Q: What surface of the target does this minibinder cover?

A: It covers an exposed strand and a neighbouring helical face of a bacterial transposase IS200-like domain-containing protein. All structures and binding changes here come from a model's assessment of each variant's interface, not from measurement.

Q: The target sequence is: MDKFNNKYRIASARAYFWDYGWNAAYFVTICTQDRINWFGKVLDGKMVLSDIGEIAHKCWAEIPQHFPFVKLGAFVVMPNHVHGIVIIDKTETDLNVEAQNIAVVREQTQKFAPPSPTETQTQNKFGPQSQNLASIIRGFKIGVTKNARLLHANFAWQPRYHDHIIRDERAYHNISEYIIQNPVKWSEDKFYMS

The 88-residue starting binder is: QDSSSRSLEVTLDLRGSSSRPLIFYALAGAFNTLLERAPRFSRVRLELTAPESIIEPLRDEVEENDYALIRVGENDFVVVRASQAAEE

Computed backbone of the complex, before any changes:
């Protein structure tokens, strides 16, 4: 029995209807603006992190501290990008978020008829952040930017990020191996900058 | 075609939070919530209460999505669509 497929949702084709809050393993790539080698350099097939590279590595490793339902697979900080596997693995109890900073959402629909006592204003309360891949990665990027700019004011990410839903156990192992071997193959990488 | 005017307001107050990493994930989550819901509303507004040093790292994400980050008080900021910015 393929336990990977039993635990995680598997995309059947493209992610046309995919909810990035669903339980799955996600391969994520986040690049620096203009592919500038902010995070360090590769020497003899091994990554040597700069101070900003250490910040990126620490921020990535800390993601599960902020999202208890997140587990990390393989990840690597390369000179101008980060690759990583983010595993969303929620249980029913993970949705009971204790929030210290609760965002309040208010929705209003204006009507042309005079308002009545029965007209309602919808107000929803939710935890301090959405529990999906986009919120996780955006928080990571902001955290790195804050700390990196204390050292170098010009640090910037390329807008957005790349993601890929890992479909099965074979793909998971192949992507993990790619991540682990990335420093050895840096000079051949499509993101390579001398 | 739809003559209804719908507005969305998201409010996040970060005063009193001491957890630096939690603060950035709360900001990211609030902005992502605004972005995900925005297509269903004609007007959107995210209100943030926090020191500028906490808010400023969000600027790149805001501007890259065609939104504007506007300081409206010492520790008070709003995020609106760029098309709404002149009204603030």
């Amino acid at each position: 029995m393929d336990k990977f497929n039993n635990k995680y949702r598997i995309a059947s084709a493209r992610a046309y209807f995919w909810d990035y809050g669903w339980n799955a393993a996600y391969f994520v790539t986040i690049c620096t603006q203009d592919r500038i080698n902010w995070f360090g350099k590769v020497l003899d097939g091994k990554m040597v992190l700069s101070d900003i590279g250490e910040i990126a590595h620490k921020c990535w490793a800390e993601i599960p501290q902020h999202f208890p339902f997140v587990k990390l697979g393989a990840f690597v900080v390369m000179p101008n990008h980060v690759h990583g596997i983010v595993i969303i693995d929620k249980t029913e109890t993970d949705l009971n978020v204790e929030a210290q900073n609760i965002a309040v959402v208010r929705e209003q629909t204006q009507k042309f008829a005079p308002p009545s006592p029965t007209e309602t204003q919808t107000q929803n309360k939710f935890g301090p952040q959405s529990q999906n891949l986009a919120s996780i990665i955006r928080g990571f990027k902001i955290g790195v930017t804050k700390n990196a700019r204390l050292l170098h004011a010009n640090f910037a990410w390329q807008p957005r990020y790349h993601d890929h839903i890992i479909r099965d156990e074979r793909a998971y192992h192949n992507i993990s191996e790619y991540i682990i071997q990335n420093p050895v193959k840096w000079s051949e990488d499509k993101f390579y900058m001398s | 075609q739809d003559s209804s005017s719908r507005s969305l307001e998201v409010t996040l107050d970060l005063r009193g939070s001491s957890s630096r990493p939690l603060i950035f994930y709360a900001l990211a989550g609030a902005f992502n919530t605004l972005l995900e819901r925005a297509p269903r509303f004609s007007r959107v507004r995210l209100e943030l209460t926090a020191p500028e040093s906490i808010i400023e790292p969000l600027r790149d994400e805001v501007e890259e999505n065609d939104y504007a980050l506007i300081r409206v008080g010492e520790n008070d900021f709003v995020v609106v669509r760029a098309s709404q910015a002149a009204e603030e």

What happens with L35→F + P57→E in the binder?

A: L35, in helix 1, grazes target R138, and P57, in helix 2, rests against target K146. Each step is compared with the reference, the best design so far, and here predicted binding is weaker. The variant has no reliable placement, so neither replacement can be singled out.

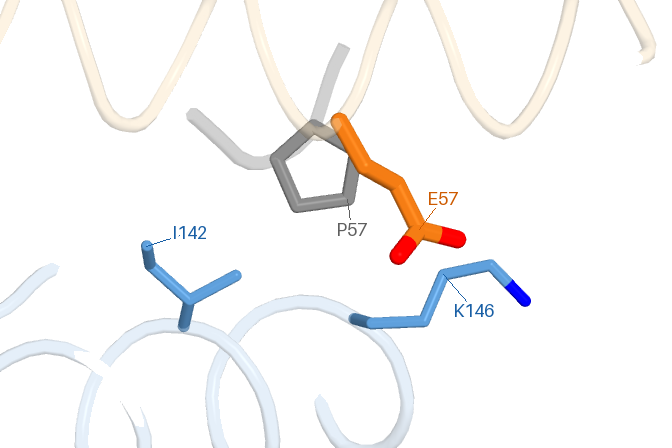
P57→E is overlaid on the reference pose near target I142 and K146, with the old side chain gray, the new one orange and target residues blue. Dashes in these pictures mark polar contacts in a single prediction; the text follows the consensus of the predictions, so the two can differ.

Q: How about S7→A + F31→R?

A: S7, in strand 1, pairs its backbone with target Q108, while F31, in helix 1, brushes target R138. The pair ranks worse, and its position is uncertain. An arginine beside target R138 may be repelled, though that is only an inference.

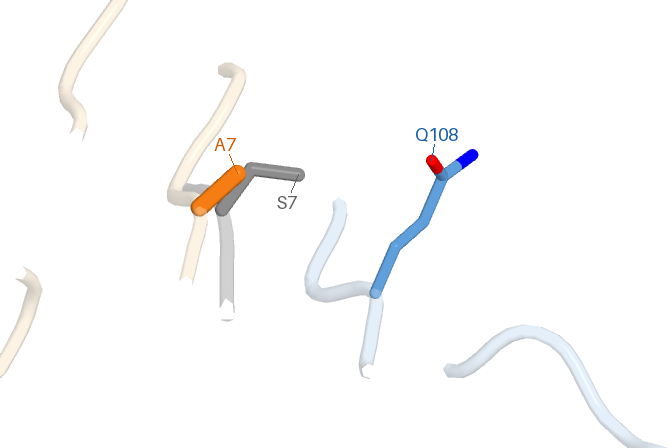
S7→A is overlaid on the reference pose beside target Q108.

Q: What does N65→E do?

A: N65, in helix 2, makes only marginal contact with target R138. The predicted gain is large, and this becomes the reference. E65 forms salt bridges with target R138 and R160, and binder E64 also gains one with R138, although binder N32 loses its hydrogen bond to target N132. A carboxylate probably suits these clustered arginines better than a neutral amide.

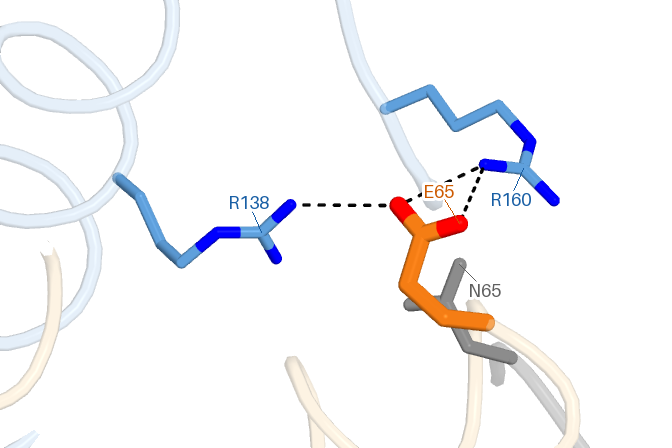
N65→E is shown with target R138 and R160.

Q: And T11→S + R20→E?

A: T11, in strand 1, shares a backbone hydrogen bond with target V104; R20, in helix 1, has no consistent partner. The modelled interaction gets stronger, so both replacements carry forward. S11 keeps the backbone bond, E20 forms a salt bridge with target K146, and binder T33 now meets target F126. Reversing the charge near a lysine is a plausible reason, but its effect is not separated from the serine's.

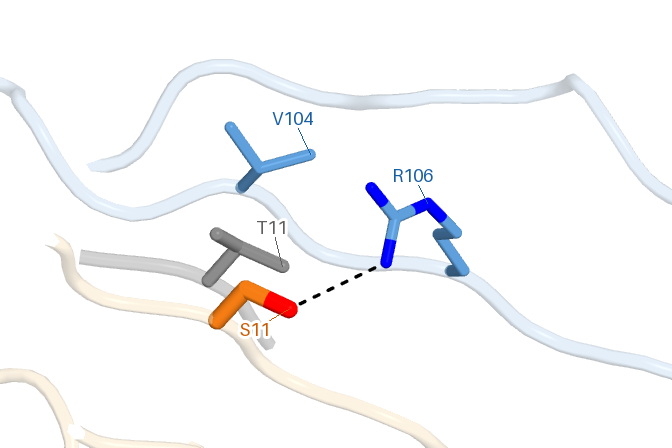
T11→S is shown with target V104 and R106.

Q: What comes of F24→Y + L58→Q?

A: F24, in helix 1, lies against target I142, G143 and K146, and L58, in helix 2, just reaches that isoleucine. Predicted binding is much weaker, with no dependable pose. Both replacements add polar groups, which may be costly to bury here; glutamine might also unsettle the binder's own packing.

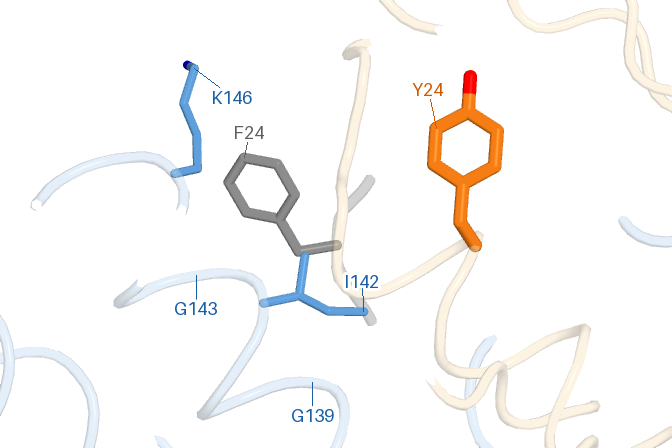
F24→Y is overlaid on the reference pose near target G139, I142, G143 and K146.

Q: How does S19→D + P21→M fare?

A: S19, in a loop, has no lasting target contact, and P21, in helix 1, leans on target H66. This variant ranks better and becomes the reference. D19 skims target H66, while M21 touches both H66 and G143. The longer, flexible methionine may fill space over the glycine, though the aspartate could contribute too.

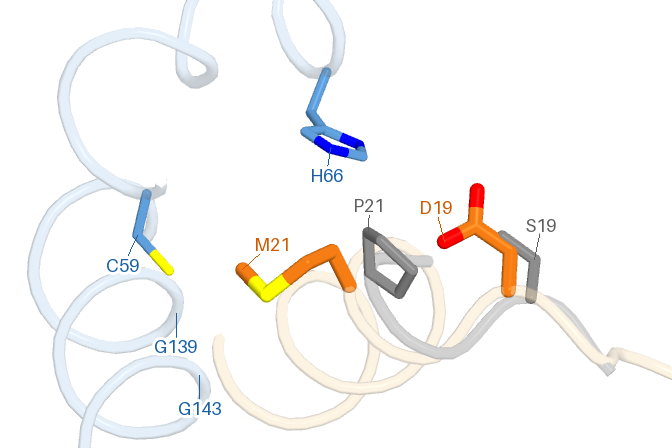
S19→D + P21→M is shown with target C59, H66, G139 and G143.

Q: What about S5→E + E64→Q?

A: S5, in a loop, bonds backbone to backbone with target Q110. E64, in helix 2, forms salt bridges with target R138 and K141 and contacts P159 and R160. Predicted binding is about the same, so the reference stays. E5 only grazes target Q110; Q64 loses the salt bridges but still contacts target P159 and R160. Neighbouring binder acids may make this charge dispensable.

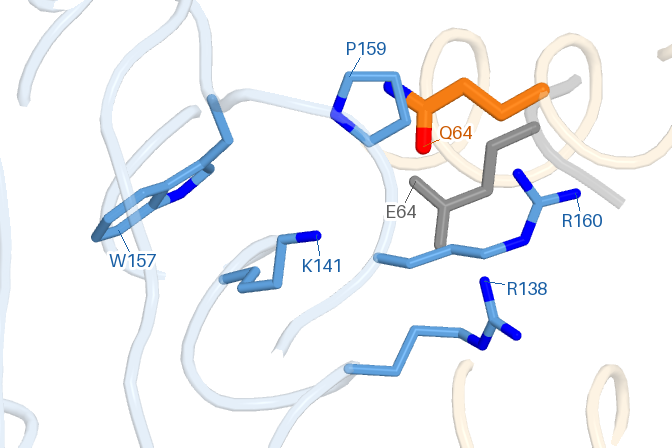
E64→Q is shown with target R138, K141, P159 and R160.

Q: And D60→I + E64→D?

A: Both sit in helix 2, where D60 pairs with target R149 and E64 with target R138 and K141. The predicted loss is large, and the binder cannot be placed with confidence. Removing one acid while shortening another may leave this basic surface poorly matched.

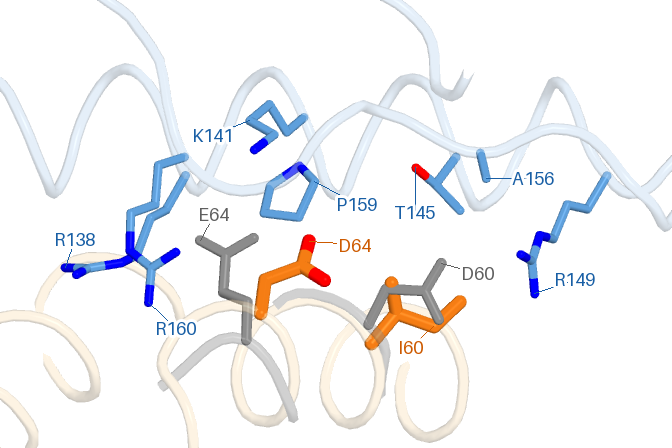
D60→I + E64→D is shown with target R138, K141, R149 and R160.

Q: What follows from D13→W + E36→N?

A: D13, in strand 1, lacks a regular partner, and E36, in helix 1, hydrogen-bonds to target N132. The ranking is essentially unchanged, and neither replacement is kept. The binder shifts, with W13 lightly touching target I102, A103 and V104, and N36 meeting target Q129. The large ring seems to find no pocket to fill.

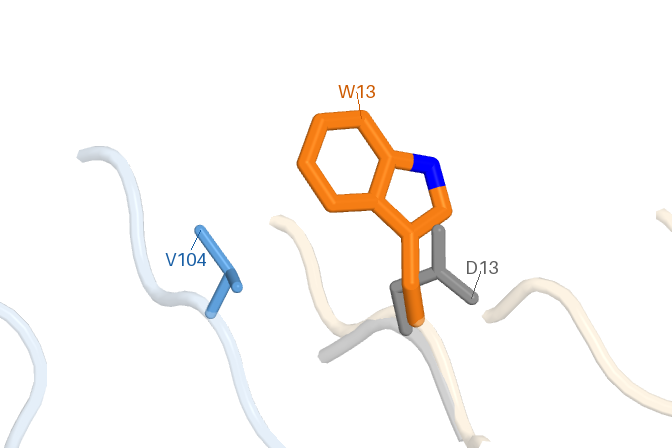
D13→W is shown with target V104.

Q: How about E9→D + S11→M?

A: Both are in strand 1, pairing through their backbones with target R106 and V104 respectively; E9 also hydrogen-bonds to target Q108. The modelled interaction holds level, and the reference stands. D9 now only brushes target Q108, and M11 target R106. The contacts do not explain why losing those bonds costs so little.

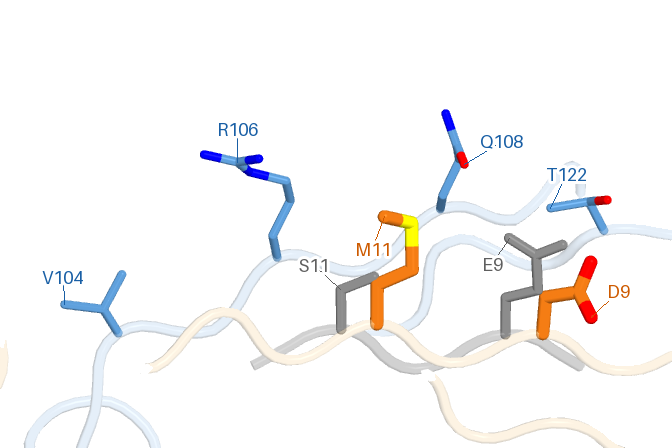
E9→D + S11→M is shown with target V104, R106 and Q108.

Q: What does N32→E do?

A: N32, in helix 1, hydrogen-bonds to target S135, R138 and the backbone of A134. Predicted binding hardly moves, so the asparagine stays. E32 sits against target A134 and S135 and forms a salt bridge with R138. The new charge pair may simply offset the lost hydrogen bonds.

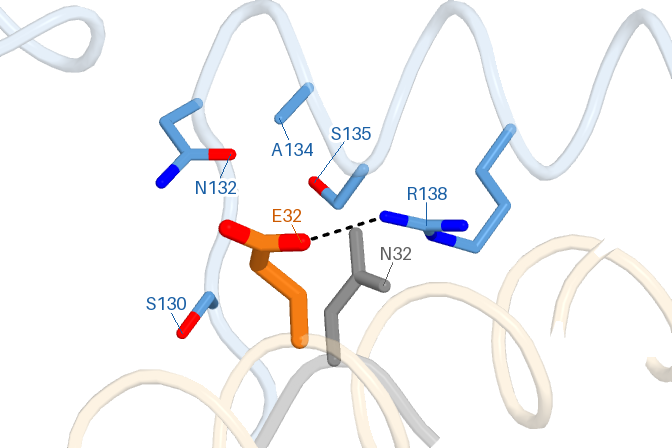
N32→E is shown with target A134, S135 and R138.

Q: And R6→H + E61→K?

A: R6, in strand 1, lies loosely along target E107 to Q110. E61, in helix 2, forms salt bridges with target R138 and K141 and presses against I142. This step ranks far worse and gives no trustworthy pose. A lysine facing two positive side chains is probably repelled, although the histidine's share is unknown.

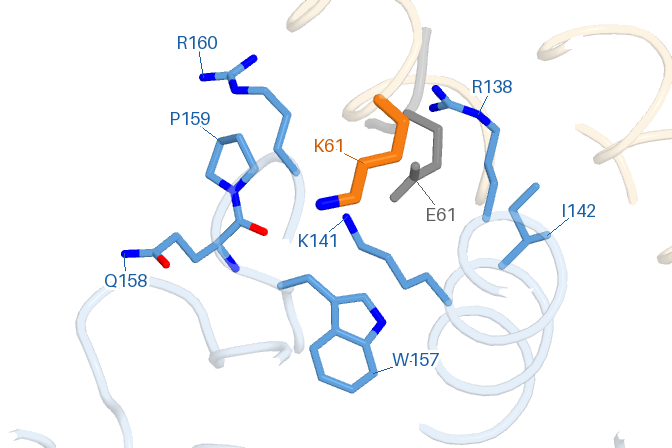
E61→K is overlaid on the reference pose near target R138, K141, I142 and R160.

Q: What happens with F24→H + E61→I?

A: F24 covers target I142, G143 and K146 from helix 1, while E61 pairs with target R138 and K141 from helix 2. The modelled interaction gets weaker. Both new side chains touch the same neighbours as before, but I61 cannot form salt bridges, and binder M21 loses contact with target G143. The missing charge, the smaller and more polar ring, or both may be responsible.

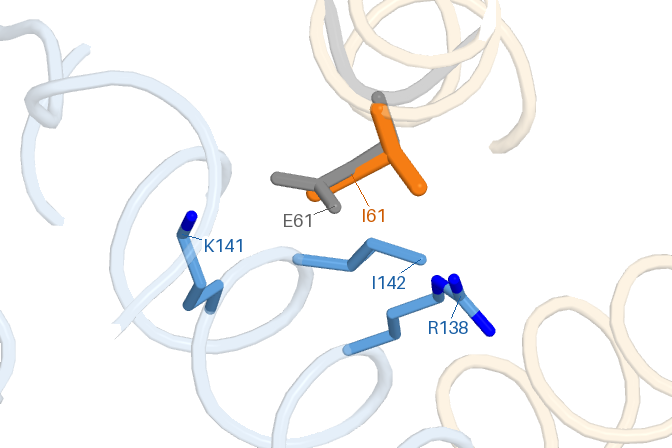
E61→I is shown with target R138, K141 and I142.

Q: How does E9→D + R43→H compare?

A: E9, in strand 1, bonds to target R106 and Q108, and R43, in strand 2, just reaches target Q110. The variant ranks alongside the reference and is not adopted. D9 retains only the backbone bond to target R106, and H43 has no stable contact. Neither original side chain appears essential.

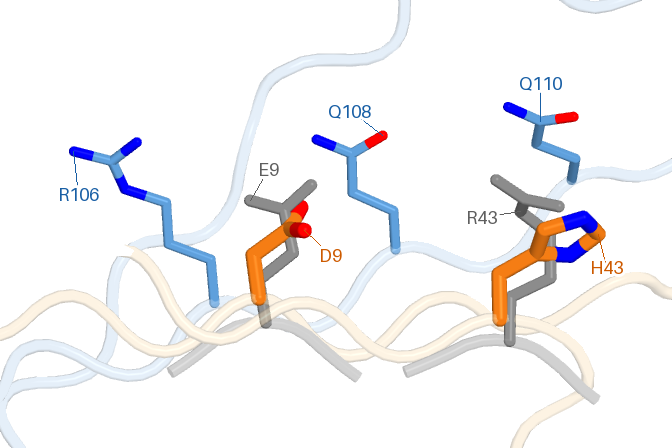
E9→D + R43→H is shown with target R106, Q108 and Q110.

Q: What about S11→D + E64→D?

A: S11, in strand 1, pairs with the backbone of target V104, and E64, in helix 2, bridges to target R138 and K141. There is no clear predicted change, so the reference remains. D11 keeps its backbone bond and adds a salt bridge with target R106; D64 loses its bridges but still contacts target P159 and R160. These effects may cancel, or both may be small. That points toward D60→I in the earlier loss with E64→D, without proving it.

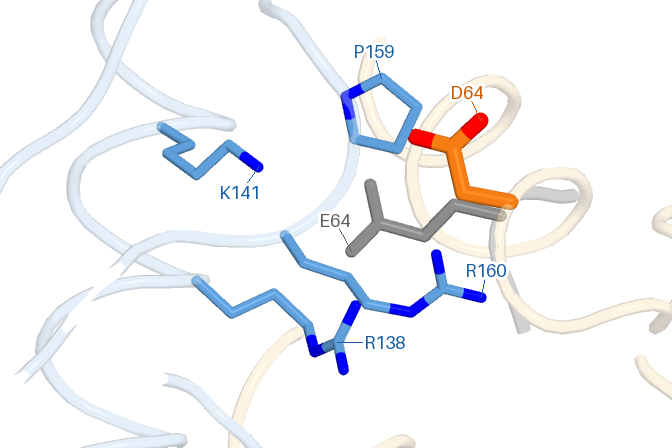
E64→D is shown with target R138, K141, P159 and R160.

Q: Which design ranks best overall?

A: The one carrying T11→S + S19→D + R20→E + P21→M + N65→E. Its predicted binding is far stronger than the start's, and its interface is modelled with confidence.

Its sequence is: QDSSSRSLEVSLDLRGSSDEMLIFYALAGAFNTLLERAPRFSRVRLELTAPESIIEPLRDEVEEEDYALIRVGENDFVVVRASQAAEE

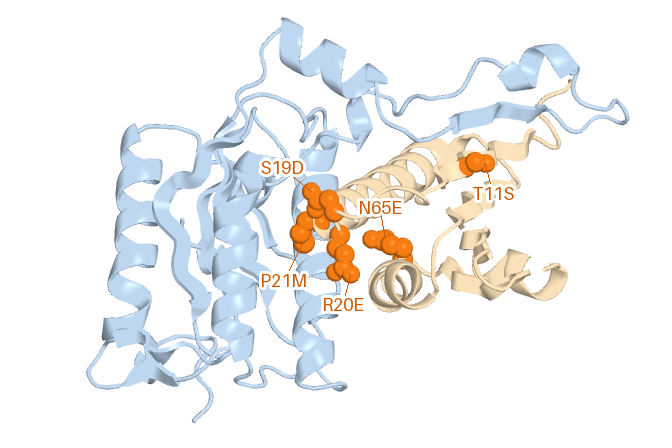
The whole complex shows the target in pale blue and the binder in pale orange, with side chains that differ from the start as orange spheres.

Q: What does this target want from a binder?

A: The predictions favor acids on binder helix 2 facing target R138, K141, R149 and R160. Glutamate at 65 has the clearest support, from a lone replacement. The case for binder D60 and E61 rests on paired replacements, while position 64 can tolerate glutamine or aspartate.

On helix 1, they favor nonpolar and aromatic packing by binder M21, F24 and the unvaried Y25 around target H66, G139, I142 and G143, with binder E20 nearby to meet target K146. Binder strand 1 pairs with the target strand mainly through its backbone, which probably explains the latitude at positions 9 and 11.

The patterns to avoid, each seen only in paired replacements, are positive charge near target R138, loss of the acid at binder 60 or 61, and a more polar ring at binder 24. Extra acid is not favored everywhere: at binder 32, a hydrogen-bonding asparagine does as well in the predictions as a glutamate with a salt bridge.